# Reading a minibinder's interface with an ECF sigma factor

The target is an RNA polymerase sigma-70 factor of the ECF subfamily from Balneolaceae, possibly a single domain of it: MESATNEERTDRENRWVEEIREGRKEGFEALYRFYYPRLCQFVFRYVKSKATAEDVVHNVFHKVWKNRKGLKANGKLRAYLYTAVRNESFKHLNQRKRDAFAELDDLTFLESREVSPEEEINGKEFKQAVQTAIDKLPDRRRDVFLMSREDHLTYREIAEVLGISIKTVETQISRSLKHLRQELSHFISSEGISI

The starting design is a 79-residue minibinder: DDDDETEEEREERIQKFFDMMDEALEALASLKKDPKEALKLLIKLFLKFLDMMGNQDESGAEEFEEDIKEFMAAMEKLQ

Predicted complex (target, then binder):
Amino acid sequence: MESATNEERTDRENRWVEEIREGRKEGFEALYRFYYPRLCQFVFRYVKSKATAEDVVHNVFHKVWKNRKGLKANGKLRAYLYTAVRNESFKHLNQRKRDAFAELDDLTFLESREVSPEEEINGKEFKQAVQTAIDKLPDRRRDVFLMSREDHLTYREIAEVLGISIKTVETQISRSLKHLRQELSHFISSEGISI
Amino acid sequence: DDDDETEEEREERIQKFFDMMDEALEALASLKKDPKEALKLLIKLFLKFLDMMGNQDESGAEEFEEDIKEFMAAMEKLQ
Repeated sequence: MESATNEERTDRENRWVEEIREGRKEGFEALYRFYYPRLCQFVFRYVKSKATAEDVVHNVFHKVWKNRKGLKANGKLRAYLYTAVRNESFKHLNQRKRDAFAELDDLTFLESREVSPEEEINGKEFKQAVQTAIDKLPDRRRDVFLMSREDHLTYREIAEVLGISIKTVETQISRSLKHLRQELSHFISSEGISI
Repeated sequence: DDDDETEEEREERIQKFFDMMDEALEALASLKKDPKEALKLLIKLFLKFLDMMGNQDESGAEEFEEDIKEFMAAMEKLQ
């Protein structure tokens, strides 16, 4: 099934918000069922722990239910949820930095080396090359790119989550794609792939 | 410019192409055989995808969609 249009998502989410504001658990359960796995995947990119990601998302949903009378059926629920879990994620990350000063982020290069003989490259290696190119993006640009690609947020939603202009989102996406093209062109040349 | 699409519809089309490219990458990565020609085609498709999205030039969008569908059909035959 193809993804719903933005208007269809907004209508569905507005119905959930109205049910939640009225105290009807059915709307909350539908919202939770739809967003829980998506938000956990998003949070995992920051906290790198399934247990922590689940805690972050549960805390946000608890706050959504507790403060349900303040919810608005205005088409911004998705941006609100992603903003809330992102803020909660940074709260955990800041606490983690204070608690673990011996983070192994010194300048030692601890990366897996691939022995790349002249043999055939496969789809897994190409997919890894794409991921490696994404990992080389500056942190902020990578956030914008992944919110668009992985979380399927609209540019407007990304702008709201990050507190930046839509123009900035567009520029960051364009630069990300040009970066990926350059990195993959280098990968193709270094692997001897003729295209 | 024949682009009377809303910005929202354009963004949704781009997301659709992301999804199609992700499916193609996963299909290729799951093959046990090393079909060199399939990899070359996927790389060409991925570079075309990056060019279209990076330059916001949708003149090749219909051709790209046909090409990725043909790729996926070919991957099904290799299963």

The site is largely helical. It includes the target's nonpolar Phe126, Val130, Phe145, Leu177, Leu180 and Leu184, its charged Lys127, Arg149, Glu170 and Arg181, and loops around Ile121, His152 and Ile193. The binder meets it with its first two helices.

All structures and binding effects here come from computation, not from laboratory measurement. Each trial edits the parent, meaning the best design up to that point.

## The first and second helices

Q: In trial 1, what happens to predicted binding when the binder carries F18P and L42V?

A: It deteriorates sharply. In the parent, binder Phe18 rests against target Phe145, Arg149 and Leu177, while binder Leu42 makes no lasting contact. The variant cannot be placed reliably on the target. Proline removes the aromatic ring and tends to disrupt helices, so it is a plausible cause, though L42V may contribute.

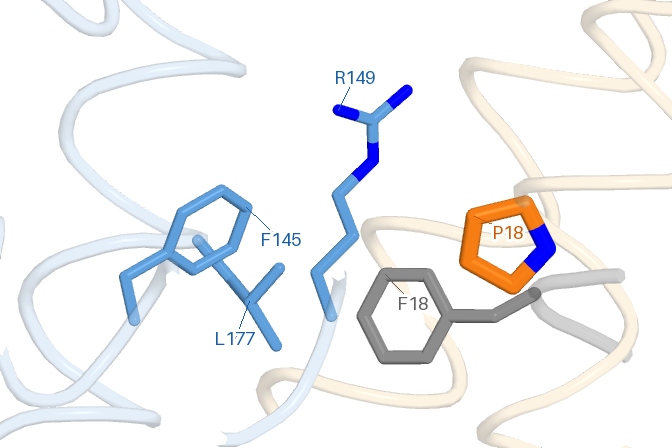
F18P beside target Phe145, Arg149 and Leu177, with the old side chain gray, the new one orange and target residues blue. In every panel, a dashed line is a polar contact in that particular model; the text counts only contacts that most of the models share.

Q: For trial 2, pick the word for predicted binding with Q15E and G54A: stronger or weaker?

A: Neither; about equal. Binder Gln15 hydrogen-bonds to the backbone of target Ser148, whereas Glu15 bonds to target His152. Binder Ala54 keeps glycine's backbone hydrogen bond to target Ser174 and adds contact with Leu177 and Lys178. A methyl group evidently fits there, but the pair brings no net gain.

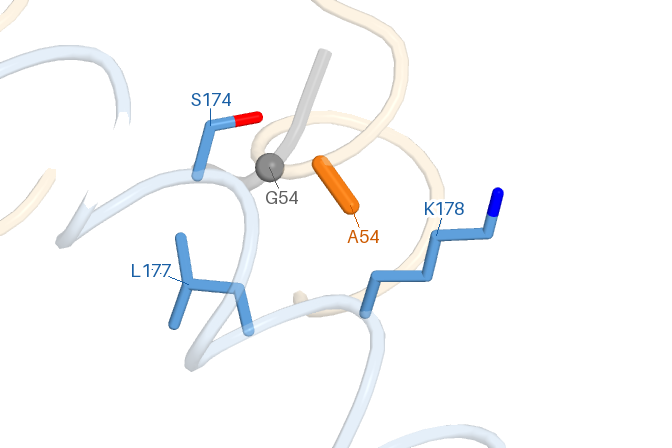
G54A with target Ser174, Leu177 and Lys178.

Q: Trial 3's claim is that the E26A, N55F variant is a better predicted binder than the parent. Agree or disagree?

A: Disagree; it is about equal. The binder's Ala26 gives up glutamate's salt bridge to target Lys127, while its Phe55 lies against target Lys178, which asparagine only grazes. Binder Phe46 also loses target Val130. These changes may cancel, or each may matter little.

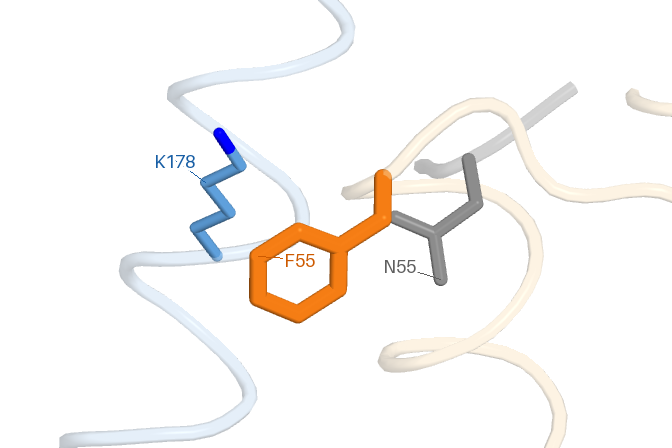
N55F next to target Lys178.

## The third helix and the first helix's early turns

Q: What does I68L do to predicted binding in trial 4?

A: Binding probably improves, and this variant becomes the parent. Neither side chain at this position in the binder's third helix keeps contact with the target. Elsewhere, binder Leu47 gains target Leu184, while binder Ile43 and Lys44 lose target Ile188 and Ile195, respectively. Leucine favors helices more than isoleucine does and may settle the fold, but the contacts give no clear explanation.

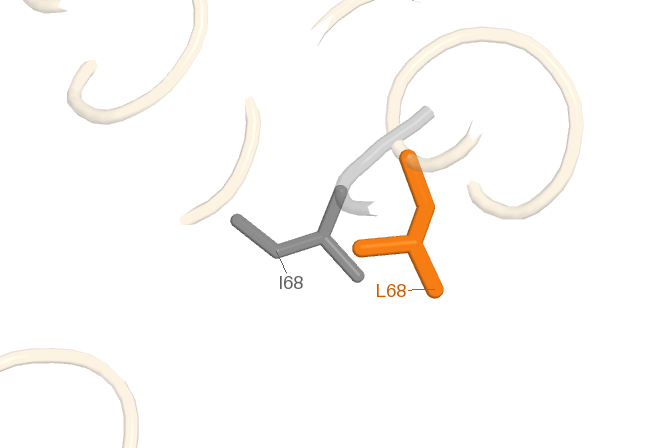
I68L, with the old binder laid onto the new pose and no target residue near enough to draw.

Q: Trial 5 combines E7D, I14M and N55D. Is predicted binding stronger or weaker?

A: Neither; it is much the same. Binder Asp7 loses glutamate's packing against target Glu170 but still holds a negative charge near it. The flexible binder Met14 keeps isoleucine's contact with target Leu177 and also reaches Ile173. Binder Asp55, like asparagine, only brushes target Lys178.

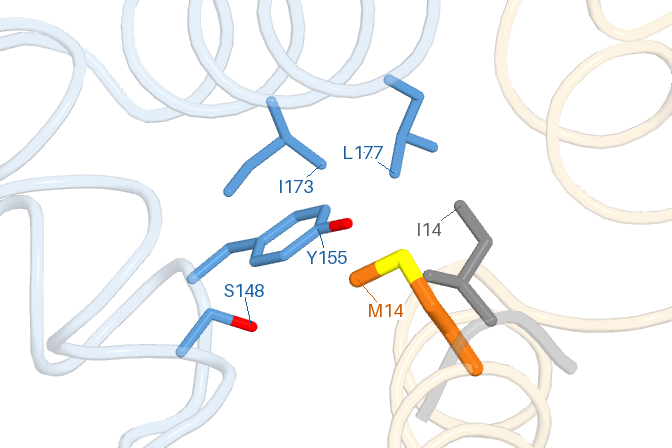
I14M among target Ser148, Tyr155, Ile173 and Leu177.

Q: Trial 6 makes the edit E11D. Agree or disagree that this binder is predicted to beat the parent?

A: Disagree; the two are about level. Binder Glu11 lies against target Thr154 and Tyr155 and hydrogen-bonds to the Tyr155 backbone. The shorter aspartate stays against Tyr155 but bonds to target Ser148, suggesting that the original hydrogen bond is replaceable.

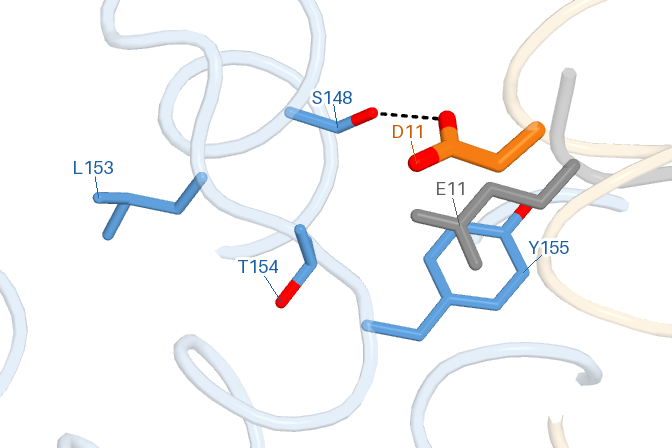
E11D with target Ser148, Leu153, Thr154 and Tyr155.

## The nonpolar face and its borders

Q: How does predicted binding respond to F18Y and F46H in trial 7?

A: It falls steeply. Binder Tyr18 keeps target Arg149 but loses Phe145 and Leu177. Binder His46 keeps target Phe126 but loses Val130 and Leu184. Both edits bring polar atoms to greasy surfaces, a likely cost that new hydrogen bonds to target Asn6 and His152 elsewhere do not repay. This trial cannot separate the two edits.

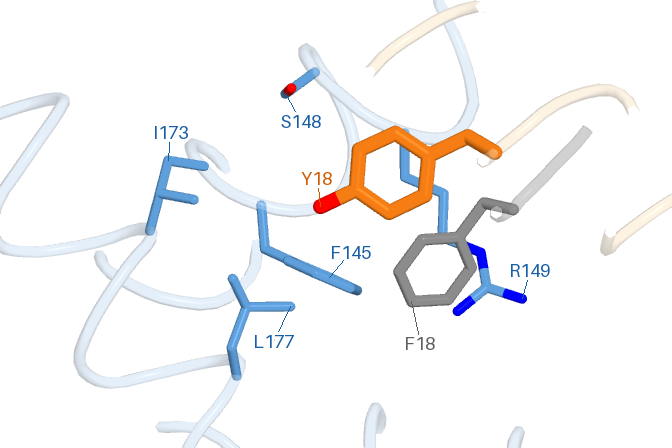
F18Y with target Phe145, Ser148, Arg149, Ile173 and Leu177.

Q: Stronger or weaker: what is predicted for E11I, F18Y and L25S in trial 8?

A: Far weaker, with no trustworthy model of the complex. Binder Ile11 cannot make glutamate's side-chain hydrogen bond to target Tyr155, and Tyr18 adds a hydroxyl where phenylalanine meets target Phe145 and Leu177. Binder Ser25 is small and polar where leucine covers target Phe126 and Lys127. Any of these could contribute.

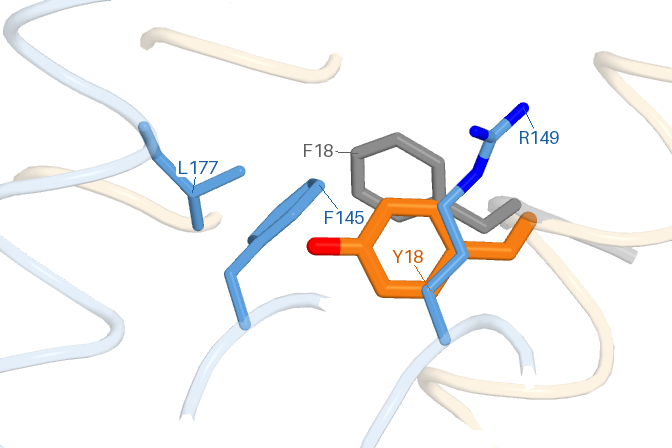
F18Y beside target Phe145, Arg149 and Leu177.

Q: The claim for trial 9 is that K36A, F46L and K48R together improve predicted binding. Do you agree?

A: No; it is about equal. Binder Ala36 loses lysine's salt bridge to target Glu120, and neither lysine nor arginine at binder position 48 holds a contact. Binder Leu46 loses target Val130 but keeps Phe126 and Leu184, so a nonpolar side chain without a ring appears adequate here.

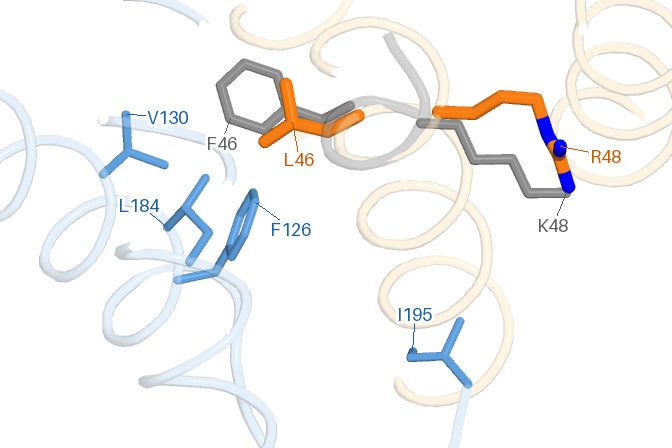
F46L and K48R with target Phe126, Val130, Leu184 and Ile195.

Q: What becomes of predicted binding with D51M in trial 10?

A: It probably stays level. Binder Asp51 both touches target Arg181 and forms a salt bridge with it, while methionine keeps only the touch. Arginine's hydrocarbon stem can accept a nonpolar neighbor, which may be why the charge pair is dispensable.

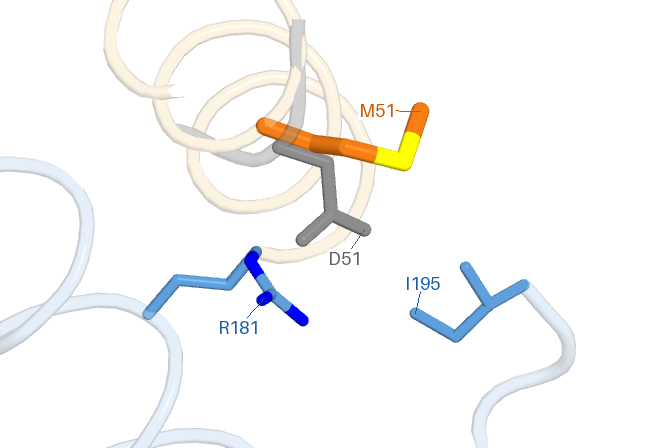
D51M with target Arg181 and Ile195.

Q: Choose for trial 11, with F18W and L50Q: stronger or weaker predicted binding?

A: Much weaker. Binder Trp18 retains target Phe145, Arg149 and Leu177, but binder Gln50 keeps only Leu177, losing leucine's contacts with Leu180 and Arg181. The binder shifts, and its Leu25, Leu39 and Leu47 each lose contact with part of the site. The polar amide, the bulkier ring or both could be responsible.

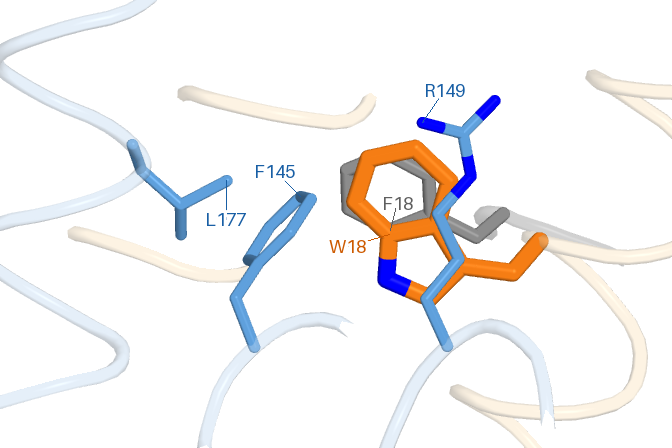
F18W against target Phe145, Arg149 and Leu177.

Q: Trial 12 introduces E8R and L39F. The claim is a better predicted binder; agree or disagree?

A: Disagree; it is predicted to bind far worse. Binder Glu8 grazes target Arg156, whereas Arg8 has no stable partner. Binder Phe39 keeps leucine's contacts with target Ile121, Asn122 and Gly123 and adds Phe126. Elsewhere, binder Ile43 gains target Ile188 and binder Leu47 loses target Leu184. Charge repulsion or crowding is possible, but the contacts do not explain so large a drop.

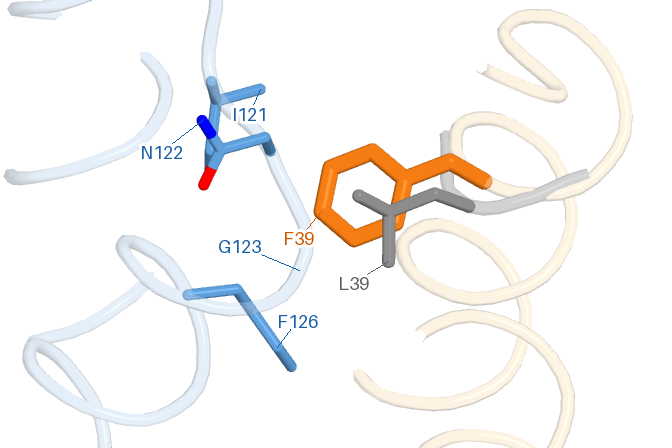
L39F with target Ile121, Asn122, Gly123 and Phe126.

## The polar rim and outlying positions

Q: In trial 13, what happens to predicted binding with E8T and K69D?

A: It probably improves, and both edits pass into the parent. Binder Thr8 loses glutamate's faint contact with target Arg156. Binder position 69, in the third helix, has no lasting contact as either lysine or aspartate. The contacts leave the gain unexplained, and neither edit can take sole credit.

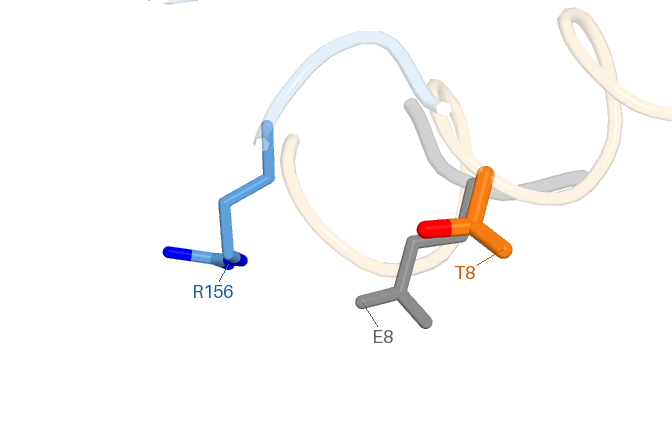
E8T near target Arg156.

Q: Is predicted binding stronger or weaker in trial 14, with T8E, E11R and Q56G?

A: Stronger, and this variant is the new parent. The restored binder Glu8 now hydrogen-bonds to target Asn6 and touches Thr154. Binder Arg11 loses glutamate's bond to the target Tyr155 backbone but still lies along Thr154 and Tyr155. In a binder loop, Gly56 gives up glutamine's hydrogen bond to target Ser174. Binder Glu7 also gains target Ile166, and binder Gln15 gains target Arg149. The first helix may sit better, though no edit is isolated.

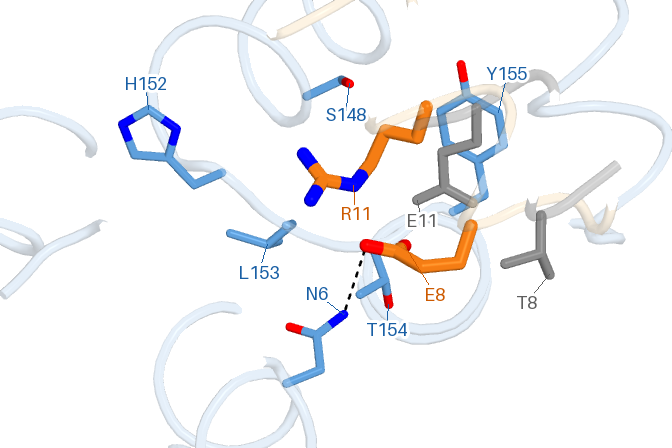
E11R and T8E with target Asn6, Ser148, His152, Leu153, Thr154 and Tyr155.

## Around target Leu177

Q: Trial 15 claims that F18Y alone makes a better predicted binder than the parent. Agree or disagree?

A: Disagree; predicted binding is far worse. Binder Phe18 touches target Phe145, Arg149, Leu177 and Leu180, and tyrosine loses both leucines. Binder Ile14 also loses target Leu177, and hydrogen bonds from binder Arg10 to target Ser174 and from binder Gln15 to target His152 disappear. The only chemical difference is a hydroxyl, which this nonpolar pocket apparently cannot accommodate. That could also account for trials 7 and 8.

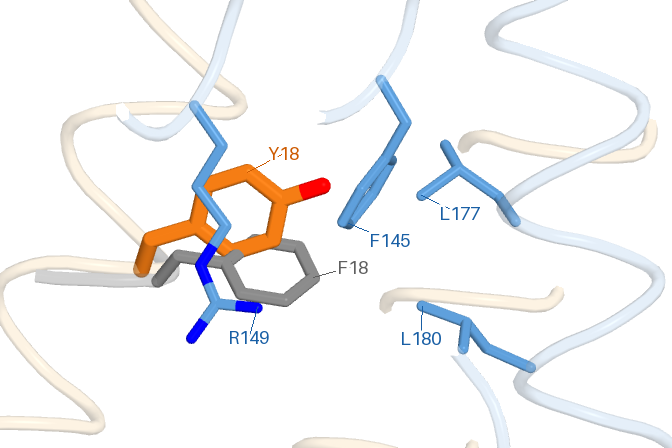
F18Y with target Phe145, Arg149, Leu177 and Leu180.

Q: What effect do K44Y and M53H have on predicted binding in trial 16?

A: It deteriorates greatly, and the binder adopts a different pose. Binder Lys44 rests against target Ile193, whereas tyrosine only skims Ile188. Binder Met53 lightly touches target Ser174 and Leu177, and histidine lightly touches Leu177 and Arg181. Rigid rings may fit poorly where flexible chains sit, but the responsible edit is unclear.

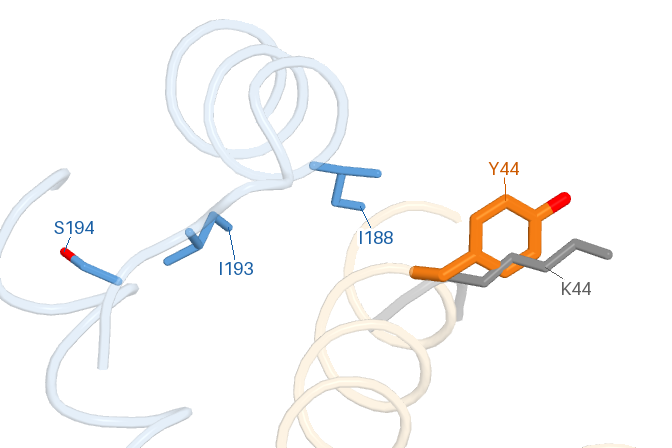
K44Y with target Ile188, Ile193 and Ser194.

Q: Pick the word for predicted binding with E8R, K40Y and L50E in trial 17: stronger or weaker?

A: Weaker by a wide margin, and no dependable pose emerges. In the parent, binder Glu8 bonds to target Asn6, binder Lys40 grazes target Glu191 and Ile193, and binder Leu50 nestles against target Leu177, Leu180 and Arg181. Burying glutamate's charge among those leucines would probably be costly, consistent with the glutamine variant, though the other edits may share the blame.

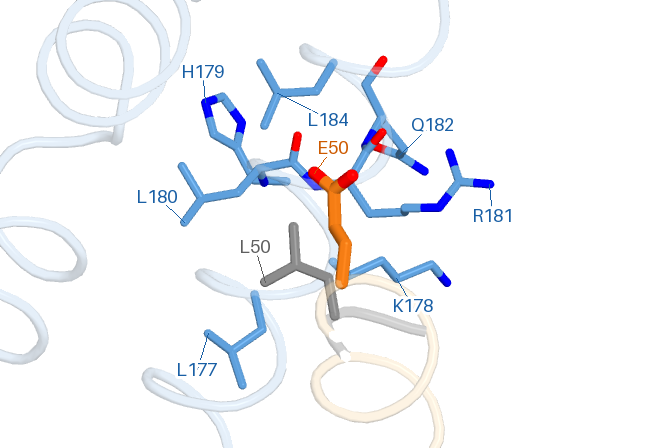
L50E, with the variant laid onto the earlier design's pose, among target Leu177, Lys178, His179, Leu180, Arg181, Gln182 and Leu184.

## The resulting design

The best design comes from trial 14: DDDDETEEERRERIQKFFDMMDEALEALASLKKDPKEALKLLIKLFLKFLDMMGNGDESGAEEFEEDLDEFMAAMEKLQ

It carries E11R, Q56G, I68L and K69D, with position 8 back at glutamate. It is predicted to bind far better than the starting design, with a confidently modelled interface.

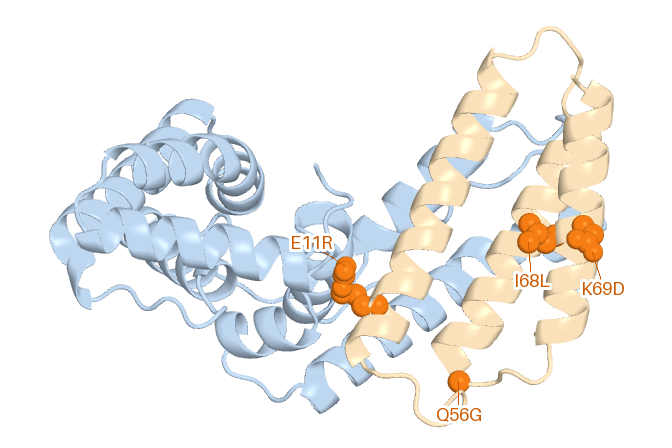
The whole final complex, with the target pale blue, the binder pale orange and side chains that differ from the start as orange spheres.

## What this target wants

The predictions favor a nonpolar binder face. The clearest preference is phenylalanine at binder position 18, against target Phe145, Arg149, Leu177 and Leu180. Leucine appears to suit binder position 50, and either phenylalanine or leucine serves at 46. Binder Leu25, Leu39, Ile43 and Leu47 extend this face, though none is edited alone.

The edges allow more variety. Binder position 11 accepts glutamate, aspartate or arginine beside target Tyr155, and variants lacking the salt bridge from binder position 26, 36 or 51 stay level in predicted binding. Positions away from the target also deserve attention, as Leu68 shows.

Above all, the predictions argue against tyrosine at binder position 18. With less certainty, because the edits come in groups, they disfavor proline or tryptophan there, polar side chains at 25, 46 and 50, arginine at 8, and rings at 39, 40, 44 and 53.